The target is CutA, a divalent-cation tolerance protein from Roseobacteraceae. Its site for the binder spans the faces of two helices, the loops beside them and a neighbouring patch of strands.

Target sequence: MTSLPIIDIWVNCPTVESADTISAALIAQRFVACANRYPAIQSSYRWQGTLEHEEEHPLLLKTRAALAQQAEDAIRALHPYDVPPIIRLNIDGANQDYIDWVYSVTREG

Starting binder, a 73-residue minibinder: PKELDTNTPLVKRLLMLRAILIFVMQNRDALVEEIKKANGGWSDKEAEAYYDGITNTLIDMIKETEKKIEAEQ

Predicted starting complex, target first:
């Protein structure tokens, strides 16, 4: 745990457009410092009794820990799924220069 | 986790609210400036607070609309 904690937020999006829309909005609001959109994945899951196979676009967002709830609320508001998979990942540590940058580009929580 | 695909009035409202929120959030700086211009004498912080009020209201309206859709399903 650092004195300036940061977190990752992982969210799977149904399209490139939805991932890019969420990224642009959250960066413009300074809720997140950066967004990494990963290449498309094939997801398998059971939903309402049916085994589903869908293409998804993972989005990894990085921000200060104090903003986690505000970032999640914004993501949920913009996300096209009724139950979006928004997962918070604690970051055990990072180089201080990087942490300082994250705090410099995000708003206070 | 599936996209909503019904053509109900609540889903139409949700999609409209999301489109508005997308526009508002992606254009923060321009909209804050327009708010400040429309309200002569306001500080940057006052214009930003007014803007944040708009985004918070939109997020809340989306949450409430989602709850109503869930209740109908």
């Amino acid at each position: 745990m650092t004195s300036l904690p940061i977190i990752d937020i992982w969210v799977n999006c149904p399209t490139v457009e939805s991932a890019d829309t969420i990224s642009a909005a959250l960066i413009a609001q300074r809720f997140v410092a950066c967004a990494n959109r990963y290449p498309a994945i094939q997801s398998s899951y059971r939903w309402q009794g049916t085994l589903e196979h869908e293409e998804e676009h993972p989005l990894l967002l990085k921000t200060r820990a104090a903003l986690a709830q505000q970032a999640e609320d914004a993501i949920r508001a913009l996300h096209p799924y009724d139950v979006p998979p928004i997962i918070r990942l604690n970051i055990d540590g990072a180089n201080q220069d990087y942490i300082d940058w994250v705090y410099s580009v995000t708003r206070e929580g | 986790p599936k996209e909503l695909d019904t053509n109900t009035p609540l889903v139409k409202r949700l999609l409209m609210l999301r489109a508005i929120l997308i526009f508002v959030m992606q254009n923060r700086d321009a909209l804050v400036e327009e708010i400040k211009k429309a309200n002569g004498g306001w500080s940057d912080k006052e214009a930003e607070a007014y803007y944040d009020g708009i985004t918070n209201t939109l997020i809340d309206m989306i949450k409430e609309t989602e709850k109503k859709i869930e209740a109908e399903q």

The binder's first helix lies against target residues T21, A24, A25, Q29, F31 and L78, and its second helix meets the target's Q29, D73, A77 and R107. Its N-terminal loop reaches the target's aromatic Y45, W47 and Y81.

Every structure and outcome here comes from a computational prediction, and none has been confirmed by experiment. Each trial alters the template, meaning the best design so far, and is judged against it.

## Trial 1: M25->I

Predicted affinity falls with M25->I in the binder's first helix. Methionine rests against the target's A25, Q29 and F31 and makes a backbone hydrogen bond to Q29. The variant cannot be placed reliably, so its contacts are unknown, but a shorter, beta-branched side chain may fit this patch less well than a long, flexible one. The template keeps M25.

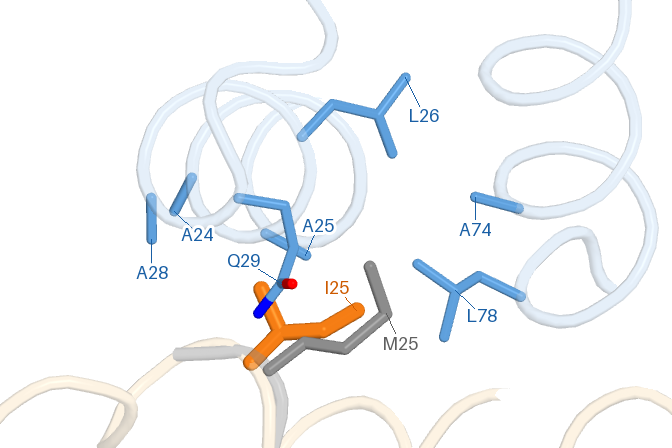
M25->I, with the variant overlaid on the earlier pose near target A25, Q29 and L78, showing the old side chain in gray, the new in orange and target residues in blue. These views use one predicted model apiece and draw its polar contacts as dashes; some don't hold up in repeat predictions, and the text doesn't count them.

## Trial 2: E70->R

With E70->R, near the end of the second helix, predicted affinity rises. Glutamate has no lasting contact, whereas arginine forms a salt bridge with the target's D82 and a hydrogen bond to its backbone. That pairing appears to outweigh the nearby positive charge of target R76. R70 enters the template.

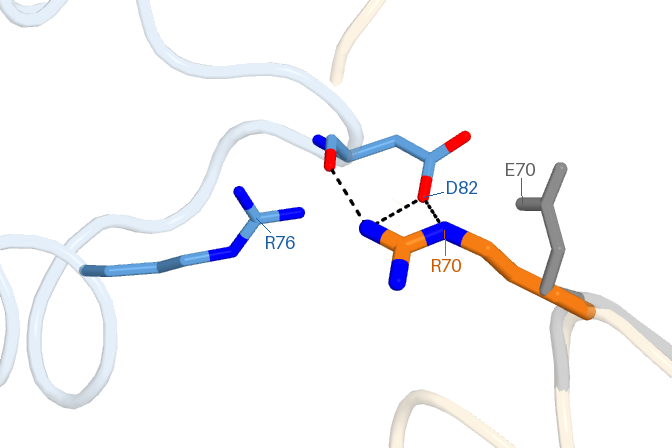
E70->R beside target R76 and D82.

## Trial 3: L4->A

L4->A, in the binder's N-terminal loop, is predicted to be harmless. Leucine leans on the target's D82, and the much smaller alanine keeps no consistent contact. This packing therefore seems to contribute little. With nothing gained, L4 stays.

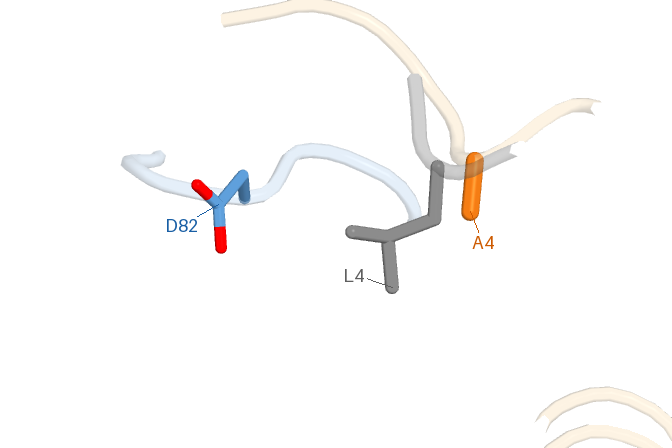
L4->A next to target D82.

## Trial 4: D52->Y

The change D52->Y in the second helix decreases predicted affinity. Aspartate forms a salt bridge with target R107. Tyrosine instead lies against the target's Q29, F31 and R107 and hydrogen bonds to the Q29 backbone, while the binder's M25 and R28 lose their hydrogen bonds to Q29. The ring probably costs more in polar interactions than it returns in packing, and D52 is retained.

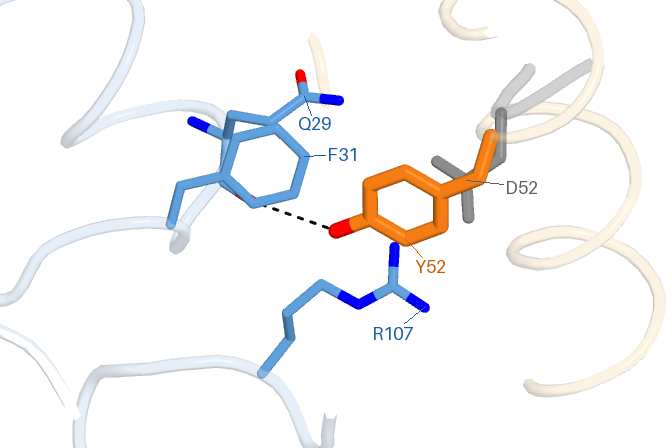
D52->Y among target Q29, F31 and R107.

## Trial 5: E3->A and R70->D

Together, E3->A and R70->D are predicted to be harmful. In the binder's loop, position 3 only grazes the target before and after. At position 70, aspartate gives up the salt bridge and hydrogen bond with target D82 and sets a negative charge beside it. Repulsion is a plausible cause, although the two changes are not tested separately. Neither is kept.

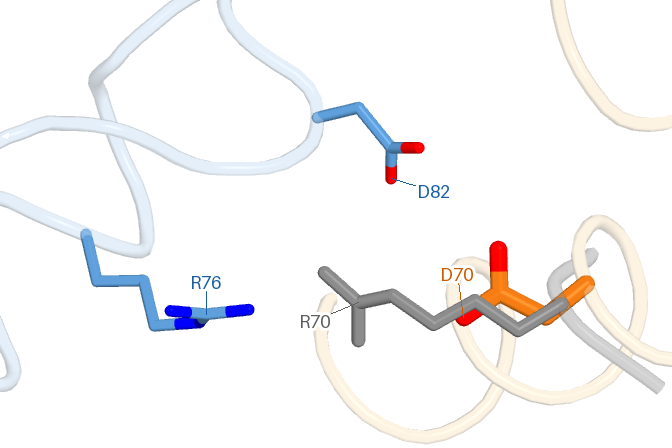
R70->D with target R76 and D82.

## Trial 6: P1->L

Predicted affinity holds steady when P1->L alters the binder's first residue. In this template proline only brushes the target's W47, while leucine settles against Y45 and W47. The added nonpolar contact brings no evident benefit, perhaps because a chain end is mobile. P1 remains.

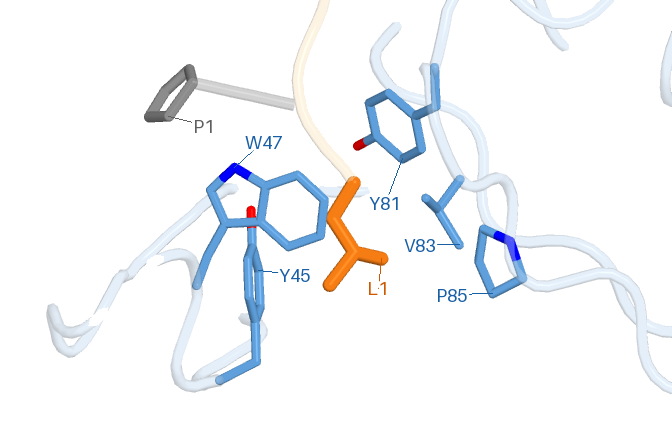
P1->L near target Y45, W47 and Y81, with the old binder overlaid on the new pose.

## Trial 7: V11->G

V11->G, early in the first helix, increases predicted affinity. Neither residue has a persistent contact with the target, so the effect seems indirect. The binder's K2 gains packing against target E52 and a salt bridge with target E54, and its L4 gains a backbone hydrogen bond with target P80. Meanwhile, binder K63 loses its salt bridge with target D73. Glycine usually destabilizes a helix, but here its flexibility may let the preceding loop settle differently. G11 is carried forward.

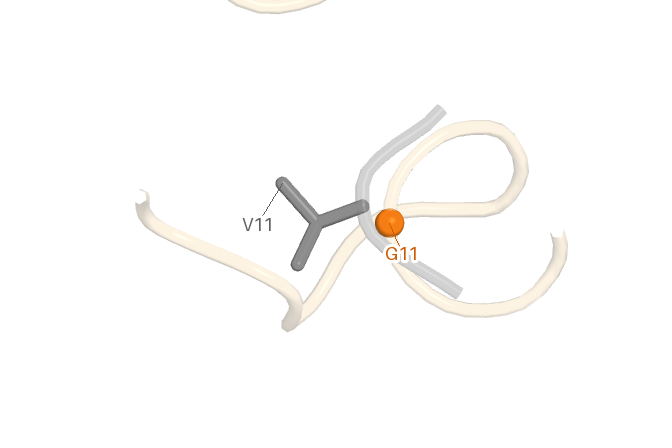
V11->G, with no target residue near enough to be drawn.

## Trial 8: E3->Y

The loop change E3->Y leaves predicted affinity about level. Glutamate touches the target's P80, and tyrosine extends that contact to P14 and Y81, as suits a ring among prolines and aromatics. However, the binder's K2 loses its salt bridges with target E52 and E54, which may cancel the gain. The template keeps E3.

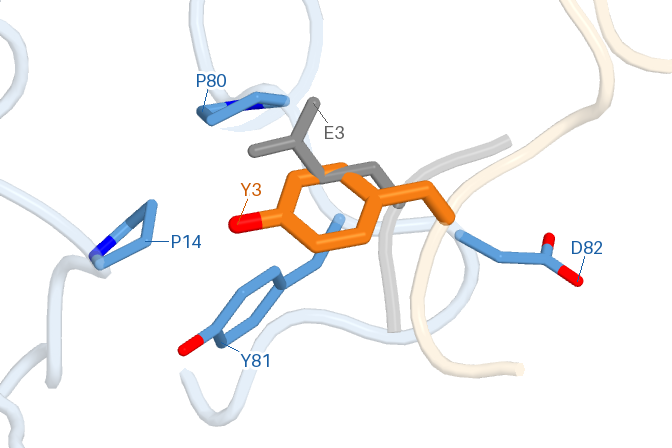
E3->Y beside target P14, P80, Y81 and D82.

## Trial 9: Q26->I

Q26->I in the first helix is predicted to be helpful. Both side chains sit against the target's A24 and A25, but those alanines offer methyl groups, which likely suit isoleucine better than a polar amide. A salt bridge also appears between binder D29 and target R30 and may contribute. I26 joins the template.

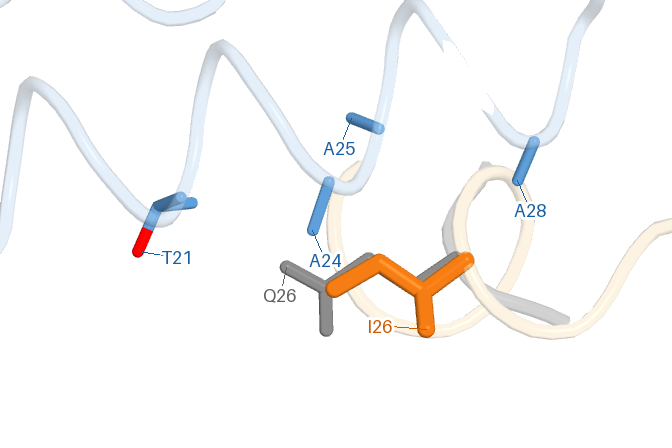
Q26->I facing target T21, A24, A25 and A28.

## Trial 10: E3->L

With E3->L, predicted affinity is essentially unchanged. Leucine reaches beyond the target's P80 to P14 and Y81, much as tyrosine does, and this time the binder's K2 keeps its salt bridges. Broader packing at this position thus seems to be worth little by itself. The change is not adopted.

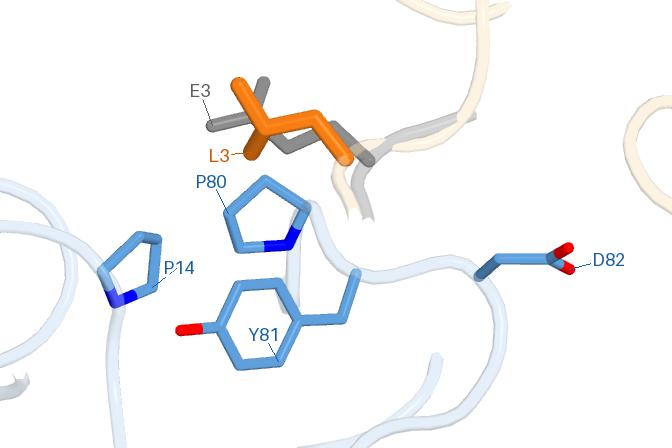
E3->L near target P14, P80, Y81 and D82.

## Trial 11: R18->N

Predicted affinity decreases after R18->N in the first helix. Arginine hydrogen bonds to the target backbone at A77 and H79, where a helix gives way to a loop. Asparagine reaches only A77, and the binder's K2 also loses its salt bridge with target E54. Helix ends expose carbonyl oxygens, which probably favor a long, positively charged donor. R18 stays.

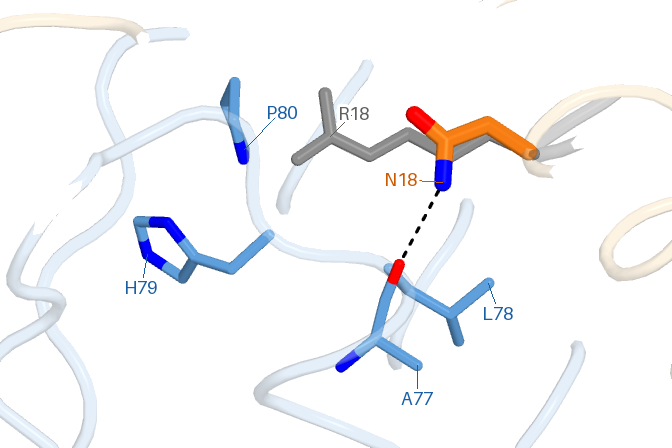
R18->N alongside target A77, L78, H79 and P80.

## Trial 12: L4->Y

L4->Y in the loop makes no clear difference to predicted affinity. Tyrosine keeps leucine's contact with target D82 and adds target Y81, but the binder's R70 loses its salt bridge with D82. These effects may offset each other, and the similar result with alanine suggests that size matters little here. The template retains L4.

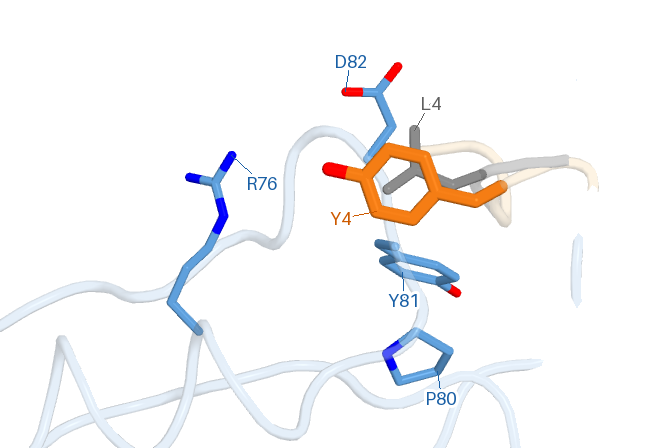
L4->Y with target R76, P80, Y81 and D82.

## Trial 13: R70->K

The change R70->K is predicted to be harmless. Lysine reproduces arginine's salt bridge and backbone hydrogen bond with target D82. New contacts elsewhere, including a salt bridge between binder E66 and target R76, yield no net gain. Positive charge seems to count for more than the exact shape of this side chain. R70 stays in place.

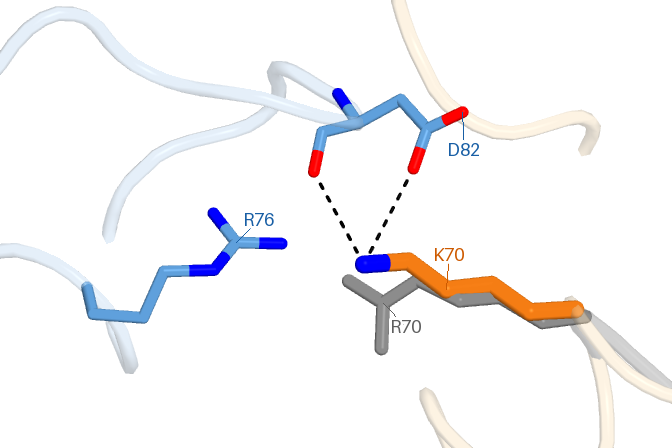
R70->K next to target R76 and D82.

## Trial 14: P1->W

Predicted affinity stays about the same with P1->W. Proline now rests on the target's Y45 and Y81, whereas tryptophan lies against target W47 and makes a backbone hydrogen bond to it. The binder's K2 loses its salt bridges with target E52 and E54, so the loop appears to trade one arrangement for another of similar value. P1 is kept.

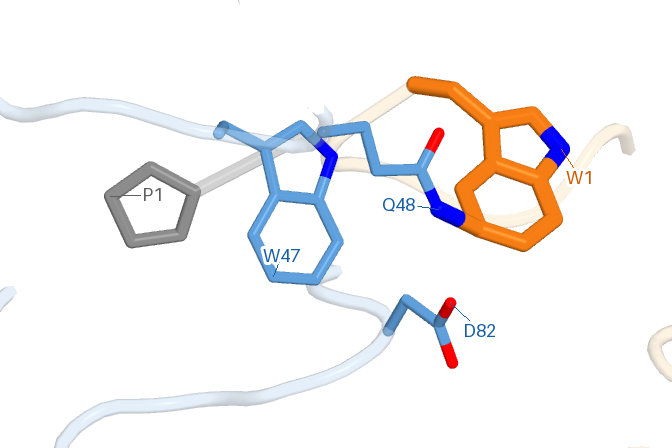
P1->W near target W47, Q48 and D82, with the old binder superimposed on the new pose.

## Trial 15: I22->N and V24->Q

When I22->N and V24->Q are combined in the first helix, predicted affinity falls. Binder position 22 still contacts target T21, position 24 still only skims target Q29, and binder M25 gains contact with target A74. These contacts do not explain the loss. Replacing nonpolar side chains with amides may weaken hydrophobic burial or the helix itself, but neither change can be singled out. Both are dropped.

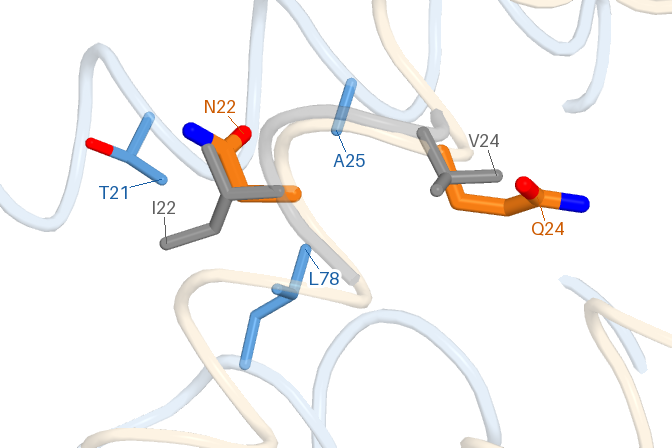
I22->N and V24->Q with target T21, A25 and L78.

## Trial 16: E3->N

E3->N is predicted to be neutral. Asparagine sits against target P80 just as glutamate does, which suggests that the negative charge is dispensable. The binder's P1 picks up a backbone hydrogen bond to target Y45 and contact with target P85, without evident benefit. The template is unchanged.

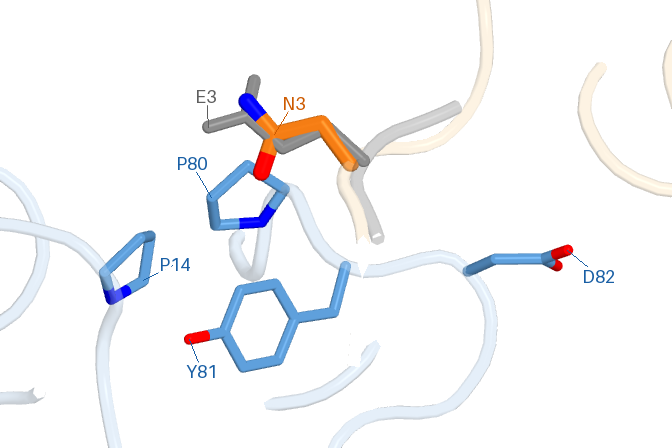
E3->N beside target P14, P80, Y81 and D82.

## Trial 17: E3->Y and E66->K

Pairing E3->Y in the loop with E66->K in the second helix increases predicted affinity. Tyrosine adds target Y81 to the existing contact with P80. At binder position 66, glutamate hardly reaches target R76, while lysine donates a hydrogen bond to its backbone. The loop also rearranges: binder K2 leaves target W47 to engage target Y45 and E56, and binder P1 releases target Y45 and Y81.

E3->Y alone is neutral on an earlier template, which points toward K66 or the combination, but E66->K is never tested alone. Both changes are kept.

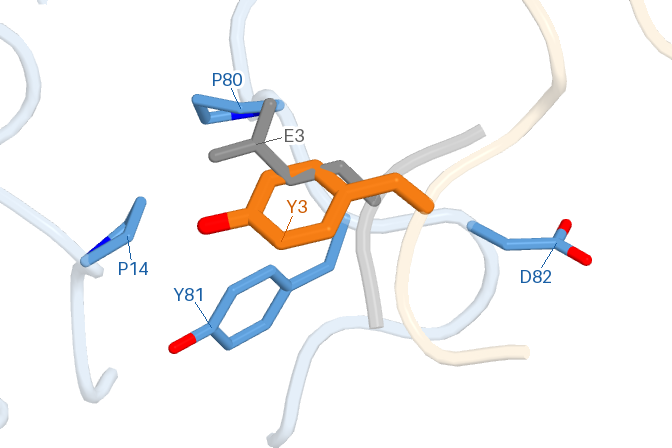
E3->Y among target P14, P80, Y81 and D82.

## The resulting design

The best design carries E3->Y, V11->G, Q26->I, E66->K and E70->R. Its predicted affinity is far higher than that of the start, and its interface is modelled with confidence.

Final sequence: PKYLDTNTPLGKRLLMLRAILIFVMINRDALVEEIKKANGGWSDKEAEAYYDGITNTLIDMIKETKKKIRAEQ

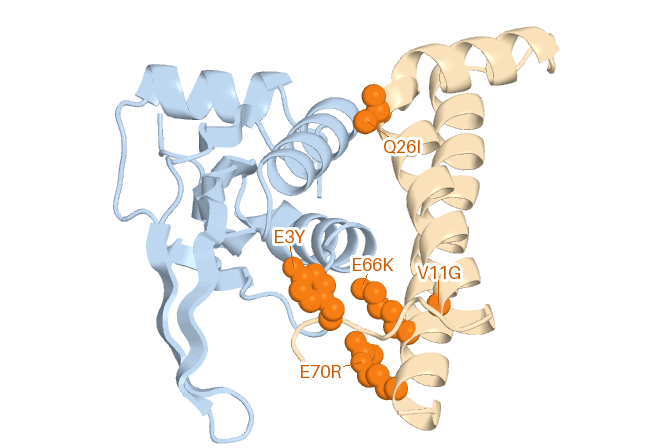
The whole final complex, with the target in pale blue, the binder in pale orange and side chains that differ from the start as orange spheres.

## What this target wants

The predictions favor a nonpolar face on the binder's first helix, where L21, I22, M25 and I26 cover the target's T21, A24, A25, F31 and L78. Flexible methionine is preferred to isoleucine at binder position 25, and isoleucine to glutamine at 26.

Around that face, they favor well-placed polar groups on the binder: a long donor at 18 for the backbone of target A77 and H79, aspartate at 52 for target R107, and arginine or lysine at 70 for target D82. The best design also preserves hydrogen bonds from binder M25, R28 and Y51 to target Q29. Lysine at binder position 66 is favored in company with tyrosine at 3, and glycine at 11 seems to help indirectly. Loop positions 1, 3 and 4 accept varied side chains, but extra packing there earns little on its own.

The predictions argue against shortening the binder's R18, placing a bulky ring at 52, leaving an acidic residue at 70, or making positions 22 and 24 polar together.